Mutating a minibinder against a TonB C-terminal domain

The target is a TonB C-terminal domain-containing protein from Alphaproteobacteria, and the binder is a 70-residue miniprotein. All structures and binding effects here are computed, not measured, and may be mistaken.

Target sequence: MKHLILASLFVAGAAAAAPTLETGSGDWSNVPQMHPRGSATIDTDVVTAMIGLVDSGECNIPGQRPGRISMSVPFLTKFDAQGLAERVVIRPVGCTRADGLLAQEVRRMVETRIFRPEGGEQEGWFRGEIAFSYFRE

Starting design: DEEEEFERTAKQVVKFLKENPNKKVIVKVKNKERYERLVEIIEEAGIKDVLIVRIQSEGDDEVVIEIIQR

The binder lays its second strand alongside a target strand, with binder D49, V50, I52 and R54 making backbone hydrogen bonds to target F135, S133 and A131. Along that binder strand, L51 rests against target V47 and Y134, and V53 against target T41 and I42. The binder's second helix sets Y35 on target A131 and V39 on target F135, while its E43 forms salt bridges with target R65 and R68. Each trial mutates the best design so far, called the template, and is compared with it.

Trial 1. S57D makes the design much more likely to bind, by the model. The serine, in the loop after the second strand, only grazes target Q33 to P36, and the aspartate has no lasting contact. Elsewhere, binder Y35 gains hydrogen bonds to target F132 and S133, while binder V50 loses its hold on target F135. The benefit may therefore be indirect. S57D enters the template.

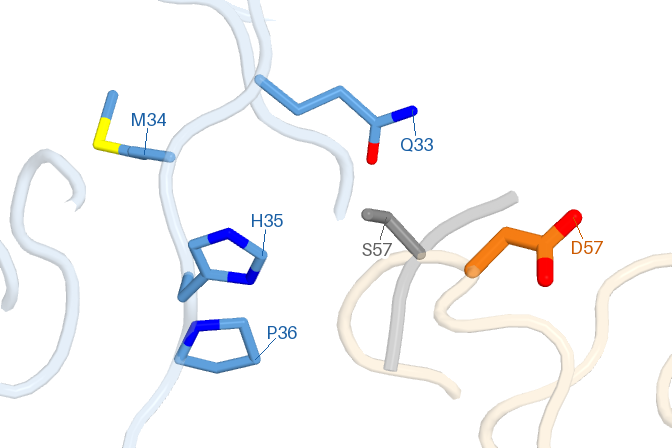
Binder S57D near target Q33, M34, H35 and P36, with the old side chain gray, the new one orange and target residues blue. Dashes in these pictures mark polar contacts in a single prediction; only those that persist from model to model count as bonds in the text.

Trial 2. With I26Y+V53H+R54M, predicted binding is essentially unchanged. On the second strand, H53 adds contact with target T41 and F132 and a hydrogen bond to the target I42 backbone. M54 keeps the backbone pairing but gives up the salt bridge to target E129, and Y26 stays clear of the target. Gains and losses may cancel, and the template stands.

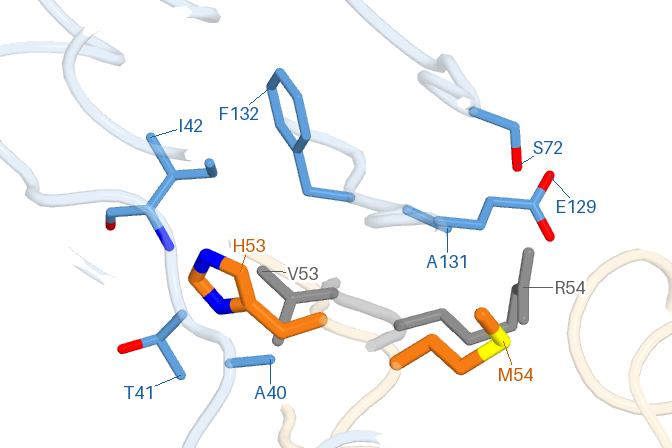
V53H and R54M with target T41, I42, E129, A131 and F132.

Trial 3. Y35L is strongly disfavored by the calculation, which finds no reliable placement for the binder. The tyrosine reaches from the second helix to lie on target A131 and hydrogen-bond to target F132 and S133. Leucine is shorter and has no hydroxyl, so it probably cannot bridge to that strand.

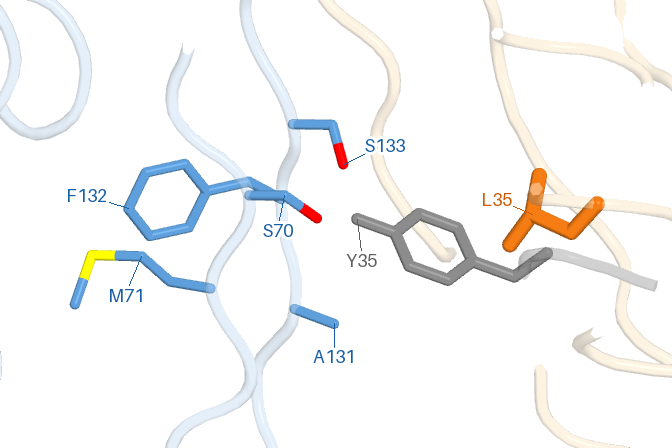
Y35L beside target A131, F132 and S133.

Trial 4. Predicted binding is weaker for K48L+V53T+Q56N. Loop residue 48 loses contact with target R136, while T53 still touches target I42 and adds T41. N56 keeps its backbone bond to target E129 but no longer meets target Q33, perhaps because it is shorter than glutamine. No single mutation can be blamed.

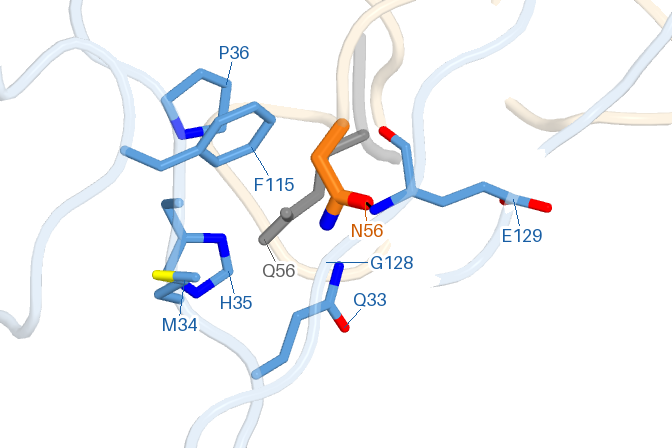
Q56N with target Q33, P36, F115 and E129.

Trial 5. L51W is expected to be a far weaker binder, and its position on the target becomes uncertain. The leucine fits against V47 of a target helix and Y134 of the target strand. A bulky indole there plausibly pushes the paired strands apart.

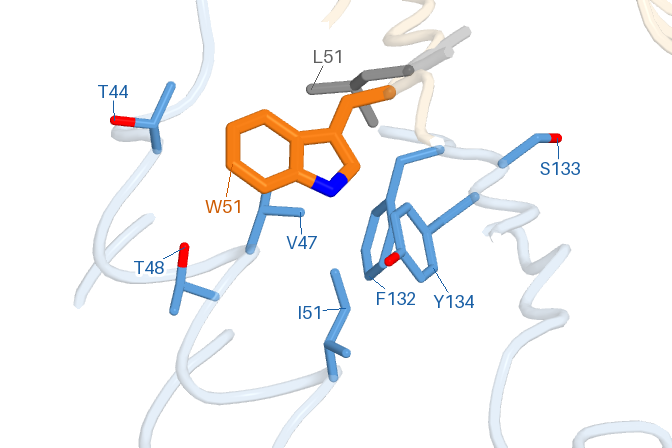
L51W among target T44, V47, F132 and Y134.

Trial 6. Y35W+I47L+E58K sharply reduces predicted binding and leaves no trustworthy model of the complex. Binder loop residues I47 and E58 only brush target F135 and H35 in the template. Losing the well-connected tyrosine is the likeliest cause, given trial 3, although the tryptophan is not tested alone.

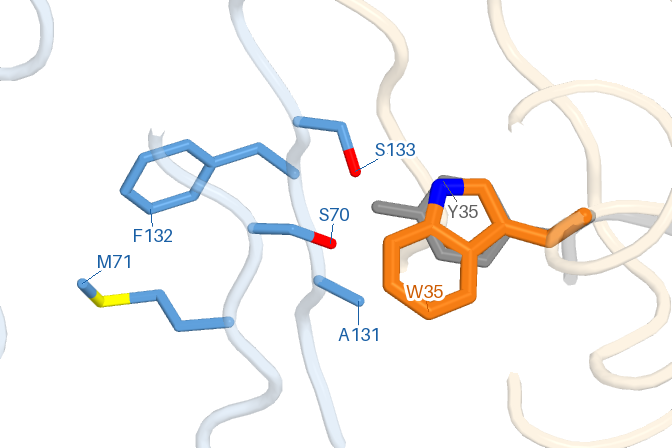
Y35W beside target A131, F132 and S133.

Trial 7. For E43F, predicted binding is much weaker. The new ring on the second helix lies against target R68 and F135, but it cannot keep the glutamate's salt bridge to R68. Binder E40 takes up that pairing, while binder Y35 loses its hydrogen bonds to the target backbone. Extra nonpolar surface seems a poor exchange for a negative charge here.

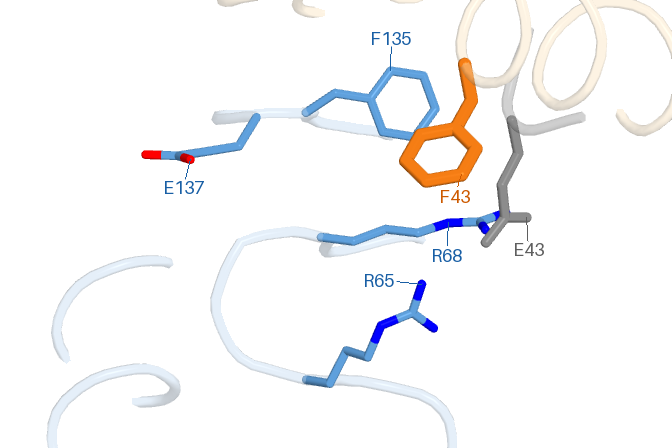
E43F with target R65, R68 and F135.

Trial 8. The calculation heavily disfavors E43Q+L51F+I52R and cannot settle on a bound arrangement. Q43 removes the charge facing target R68, F51 enlarges the side chain against target V47 and Y134, and R52 puts a long cation where isoleucine lies against target S133. Any of these could be responsible.

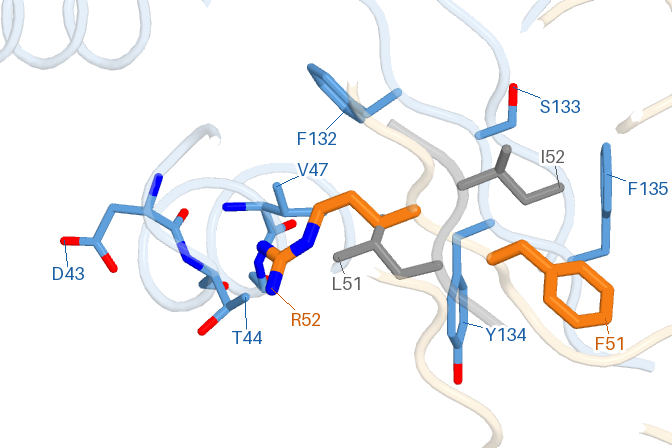
L51F and I52R, laid onto the earlier design's pose, with target V47, S133, Y134 and F135.

Trial 9. Q56M leaves the design much less likely to bind, by the model. The loop glutamine hydrogen-bonds to target Q33 and pairs its backbone with target E129. Methionine does neither and lies against target G38, and binder Y35 loses its hydrogen bonds too. A nonpolar side chain appears to dislodge this end of the interface.

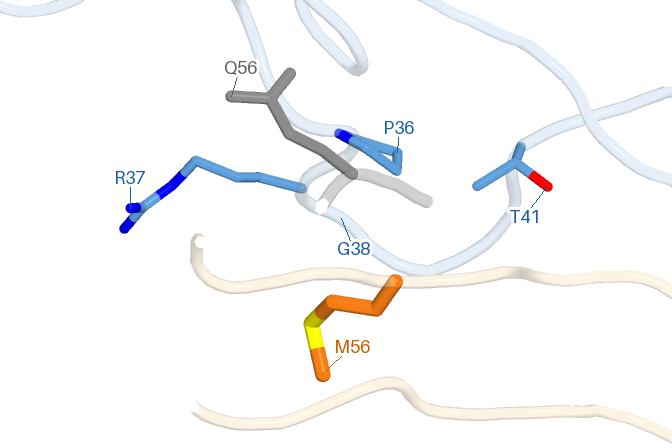
Q56M, with the old binder laid onto the new pose, near target P36, R37, G38 and T41.

Trial 10. Predicted binding is improved by Q56K. Lysine lacks the hydrogen bond to target Q33 but still touches it, keeps the backbone bond to target E129 and also lies against that residue. Its positive charge may suit the nearby glutamate, though no salt bridge appears. Binder E43 regains its salt bridge to target R65 and binder V50 its backbone bond to target F135, while binder Y35 loses its bonds to the target backbone. Q56K is carried forward.

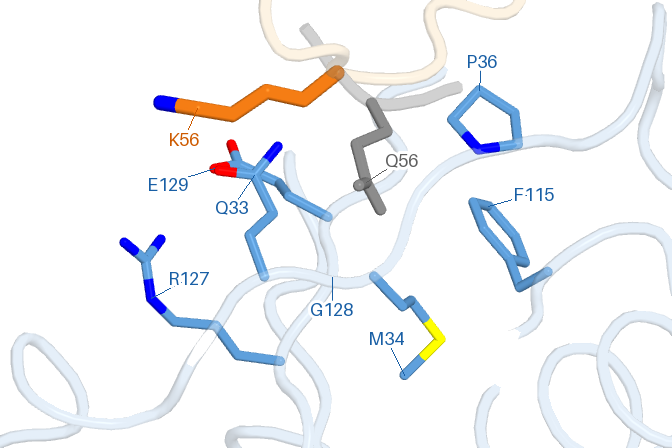
Q56K with target Q33, P36, F115 and E129.

Trial 11. D57G leaves predicted binding about the same. In this template the aspartate rests on target P36, whereas glycine only skims target H35. The design evidently does not depend on a carboxylate here, despite the gain in trial 1. The template keeps D57.

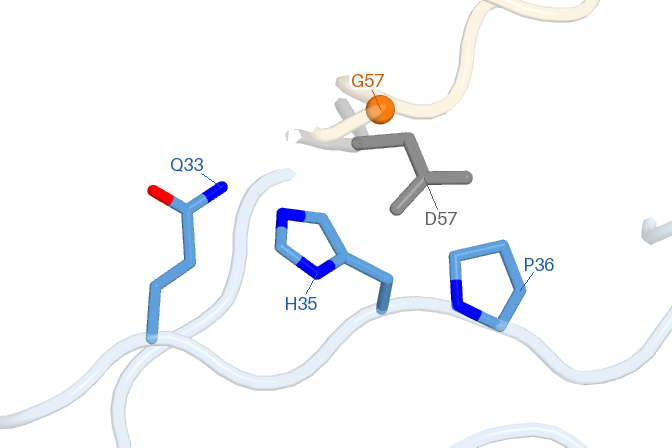
D57G near target Q33, H35 and P36.

Trial 12. With I26A, the design is expected to be a much weaker binder. This first-strand isoleucine makes only glancing contact with target S39, and alanine has no persistent contact. So small a change at the interface does not explain the result; the isoleucine may support the binder's own fold.

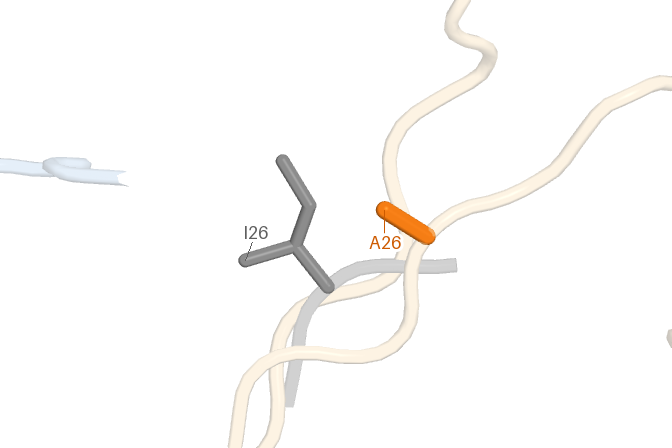
I26A, with the old binder laid onto the new pose and no target residue close enough to draw.

Trial 13. Predicted binding is greatly reduced by V53F. Valine nestles against target T41, I42 and I130, while phenylalanine keeps T41 and I42 but loses I130. Farther along the strand, binder V50 loses its backbone bond and contact with target F135. The large ring probably shifts the strand, where the smaller histidine is tolerated within the combination in trial 2.

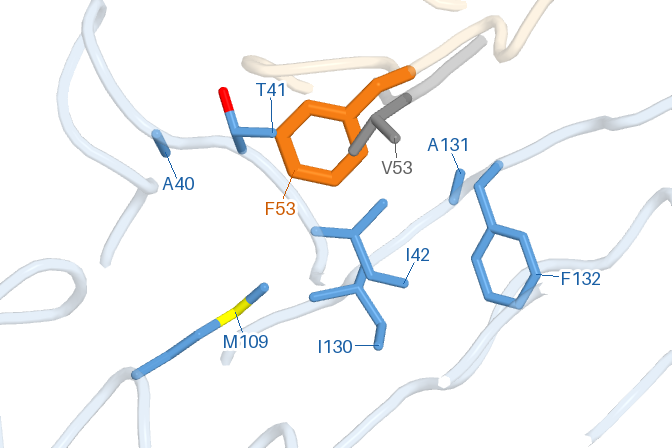
V53F among target T41, I42, I130 and F132.

Trial 14. I26V+N31D+I68L is neither favored nor disfavored by the calculation. V26 grazes target S39 as isoleucine does, and loop residue 31 stays off the target. Near the binder's C-terminus, L68 preserves the contacts with target T44 and Y134. These conservative swaps seem tolerated, but are not kept.

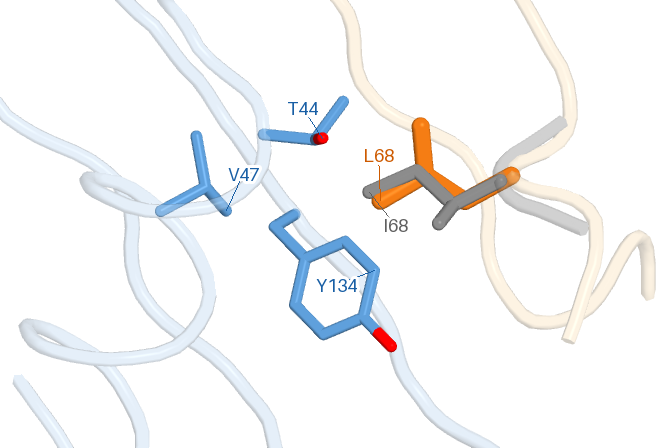
I68L with target T44, V47 and Y134.

Trial 15. D49F makes binding far less likely, by the model, and no dependable complex emerges. At the start of the second strand, aspartate hydrogen-bonds to target Y134 and pairs its backbone with target F135. Phenylalanine has no polar group, and its bulk may obstruct that pairing.

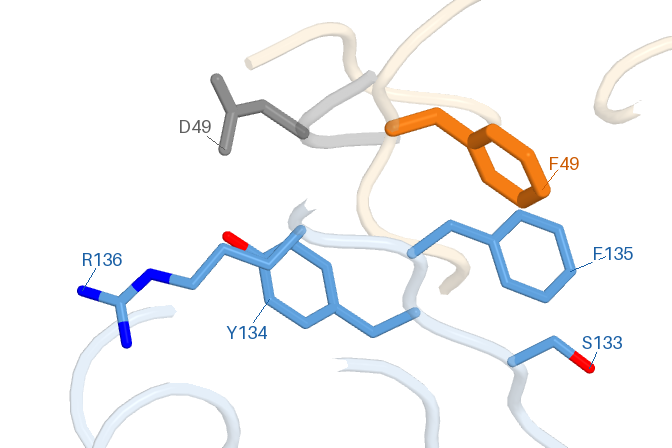
D49F, laid onto the earlier design's pose, with target Y134, F135 and R136.

Trial 16. I26L+K48E+K56Y is predicted to be a much weaker binder. L26 loses its faint contact, and E48 touches target R136 and E137. Y56 abandons target Q33 and E129, backbone bond included, and just reaches target P36 and G38. The resemblance to Q56M points to position 56, but the other mutations may contribute.

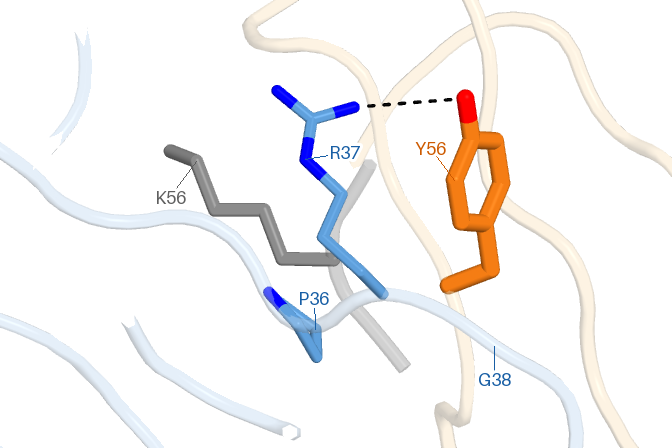
K56Y, with the old binder laid onto the new pose, near target P36, R37 and G38.

Trial 17. Predicted binding falls steeply with E43R. The arginine still lies against target R68 and F135, but salt bridges to target R65 and R68 give way to a positive charge close to R68. Binder E40 again pairs with R68, without rescuing the design. Together with E43F, this suggests that position 43 itself needs to be acidic.

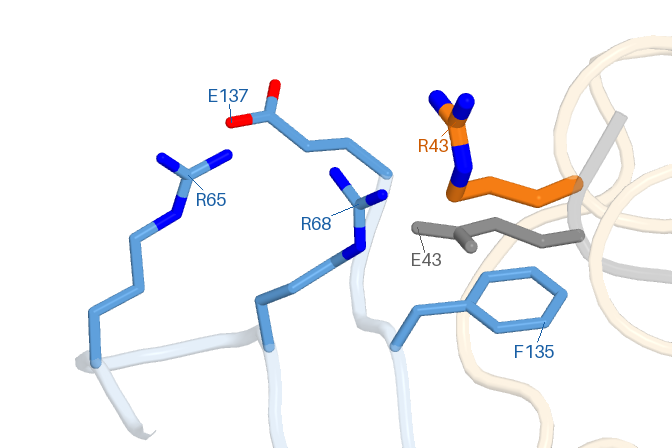
E43R facing target R65, R68 and F135.

Trial 18. K24F+D49E+L51V is strongly disfavored by the calculation, with no credible bound position. Binder loop residue K24 makes no regular contact in the template. E49 lengthens the side chain that bonds to target Y134, and V51 shortens the one against target V47 and Y134. Either could unsettle the strand, but their effects cannot be separated from that of F24.

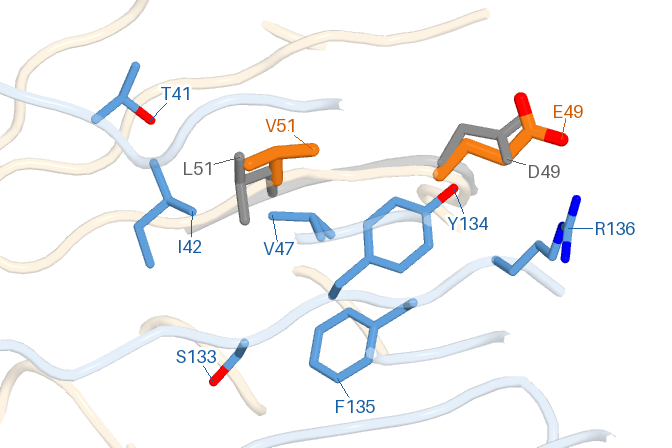
L51V and D49E, laid onto the earlier design's pose, with target V47, Y134, F135 and R136.

Trial 19. With D49N+D57G+E62I, predicted binding is stronger. N49 keeps the backbone bond to target F135 but loses the hydrogen bond to target Y134, which thus appears dispensable. G57 makes a backbone hydrogen bond to target Q33. On the third strand, I62 stays against target S39 without the glutamate's hydrogen bond, and binder I26 now settles against S39 too. D57G alone is neutral, so the gain presumably involves the other mutations or their combination. All three are kept.

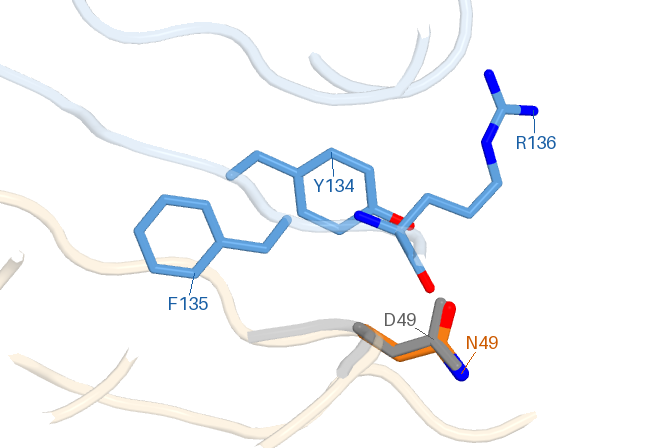
D49N with target Y134, F135 and R136.

The design from trial 19 is the best overall and is expected to be a much stronger binder than the start. It differs from the start by D49N+Q56K+S57G+E62I.

Final design: DEEEEFERTAKQVVKFLKENPNKKVIVKVKNKERYERLVEIIEEAGIKNVLIVRIKGEGDDIVVIEIIQR

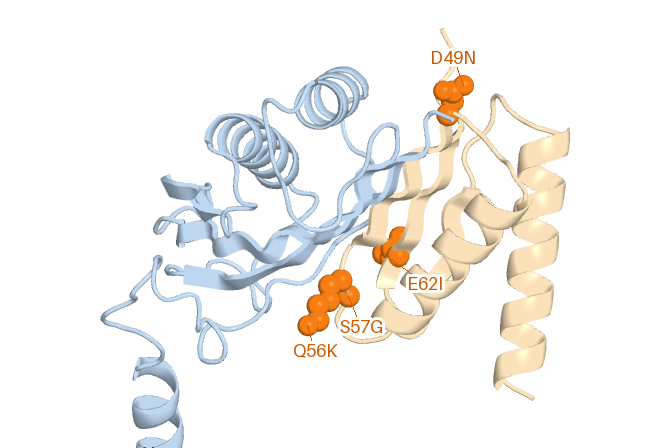
The final complex, with the target pale blue, the binder pale orange and the side chains that differ from the start as orange spheres.

The predictions favor a binder that pairs its backbone with the target strand from E129 to F135, using side chains that fit closely. On the binder, that means a compact polar residue such as asparagine or aspartate at 49, leucine at 51 against target V47 and Y134, and valine at 53 against target T41 and I42. Phenylalanine at 49 or 53 and tryptophan at 51 are best avoided.

On the binder's helix, the predictions favor tyrosine at 35 to reach target A131 and S133, and glutamate at 43, not an aromatic or basic residue, to meet target R65 and R68. Binder position 56 does best with a long polar side chain, especially lysine, beside target E129, and poorly with methionine. Aspartate and glycine both serve at binder 57, and binder 26 seems to need a branched side chain such as isoleucine or valine rather than alanine, even though it lies at the edge of the interface.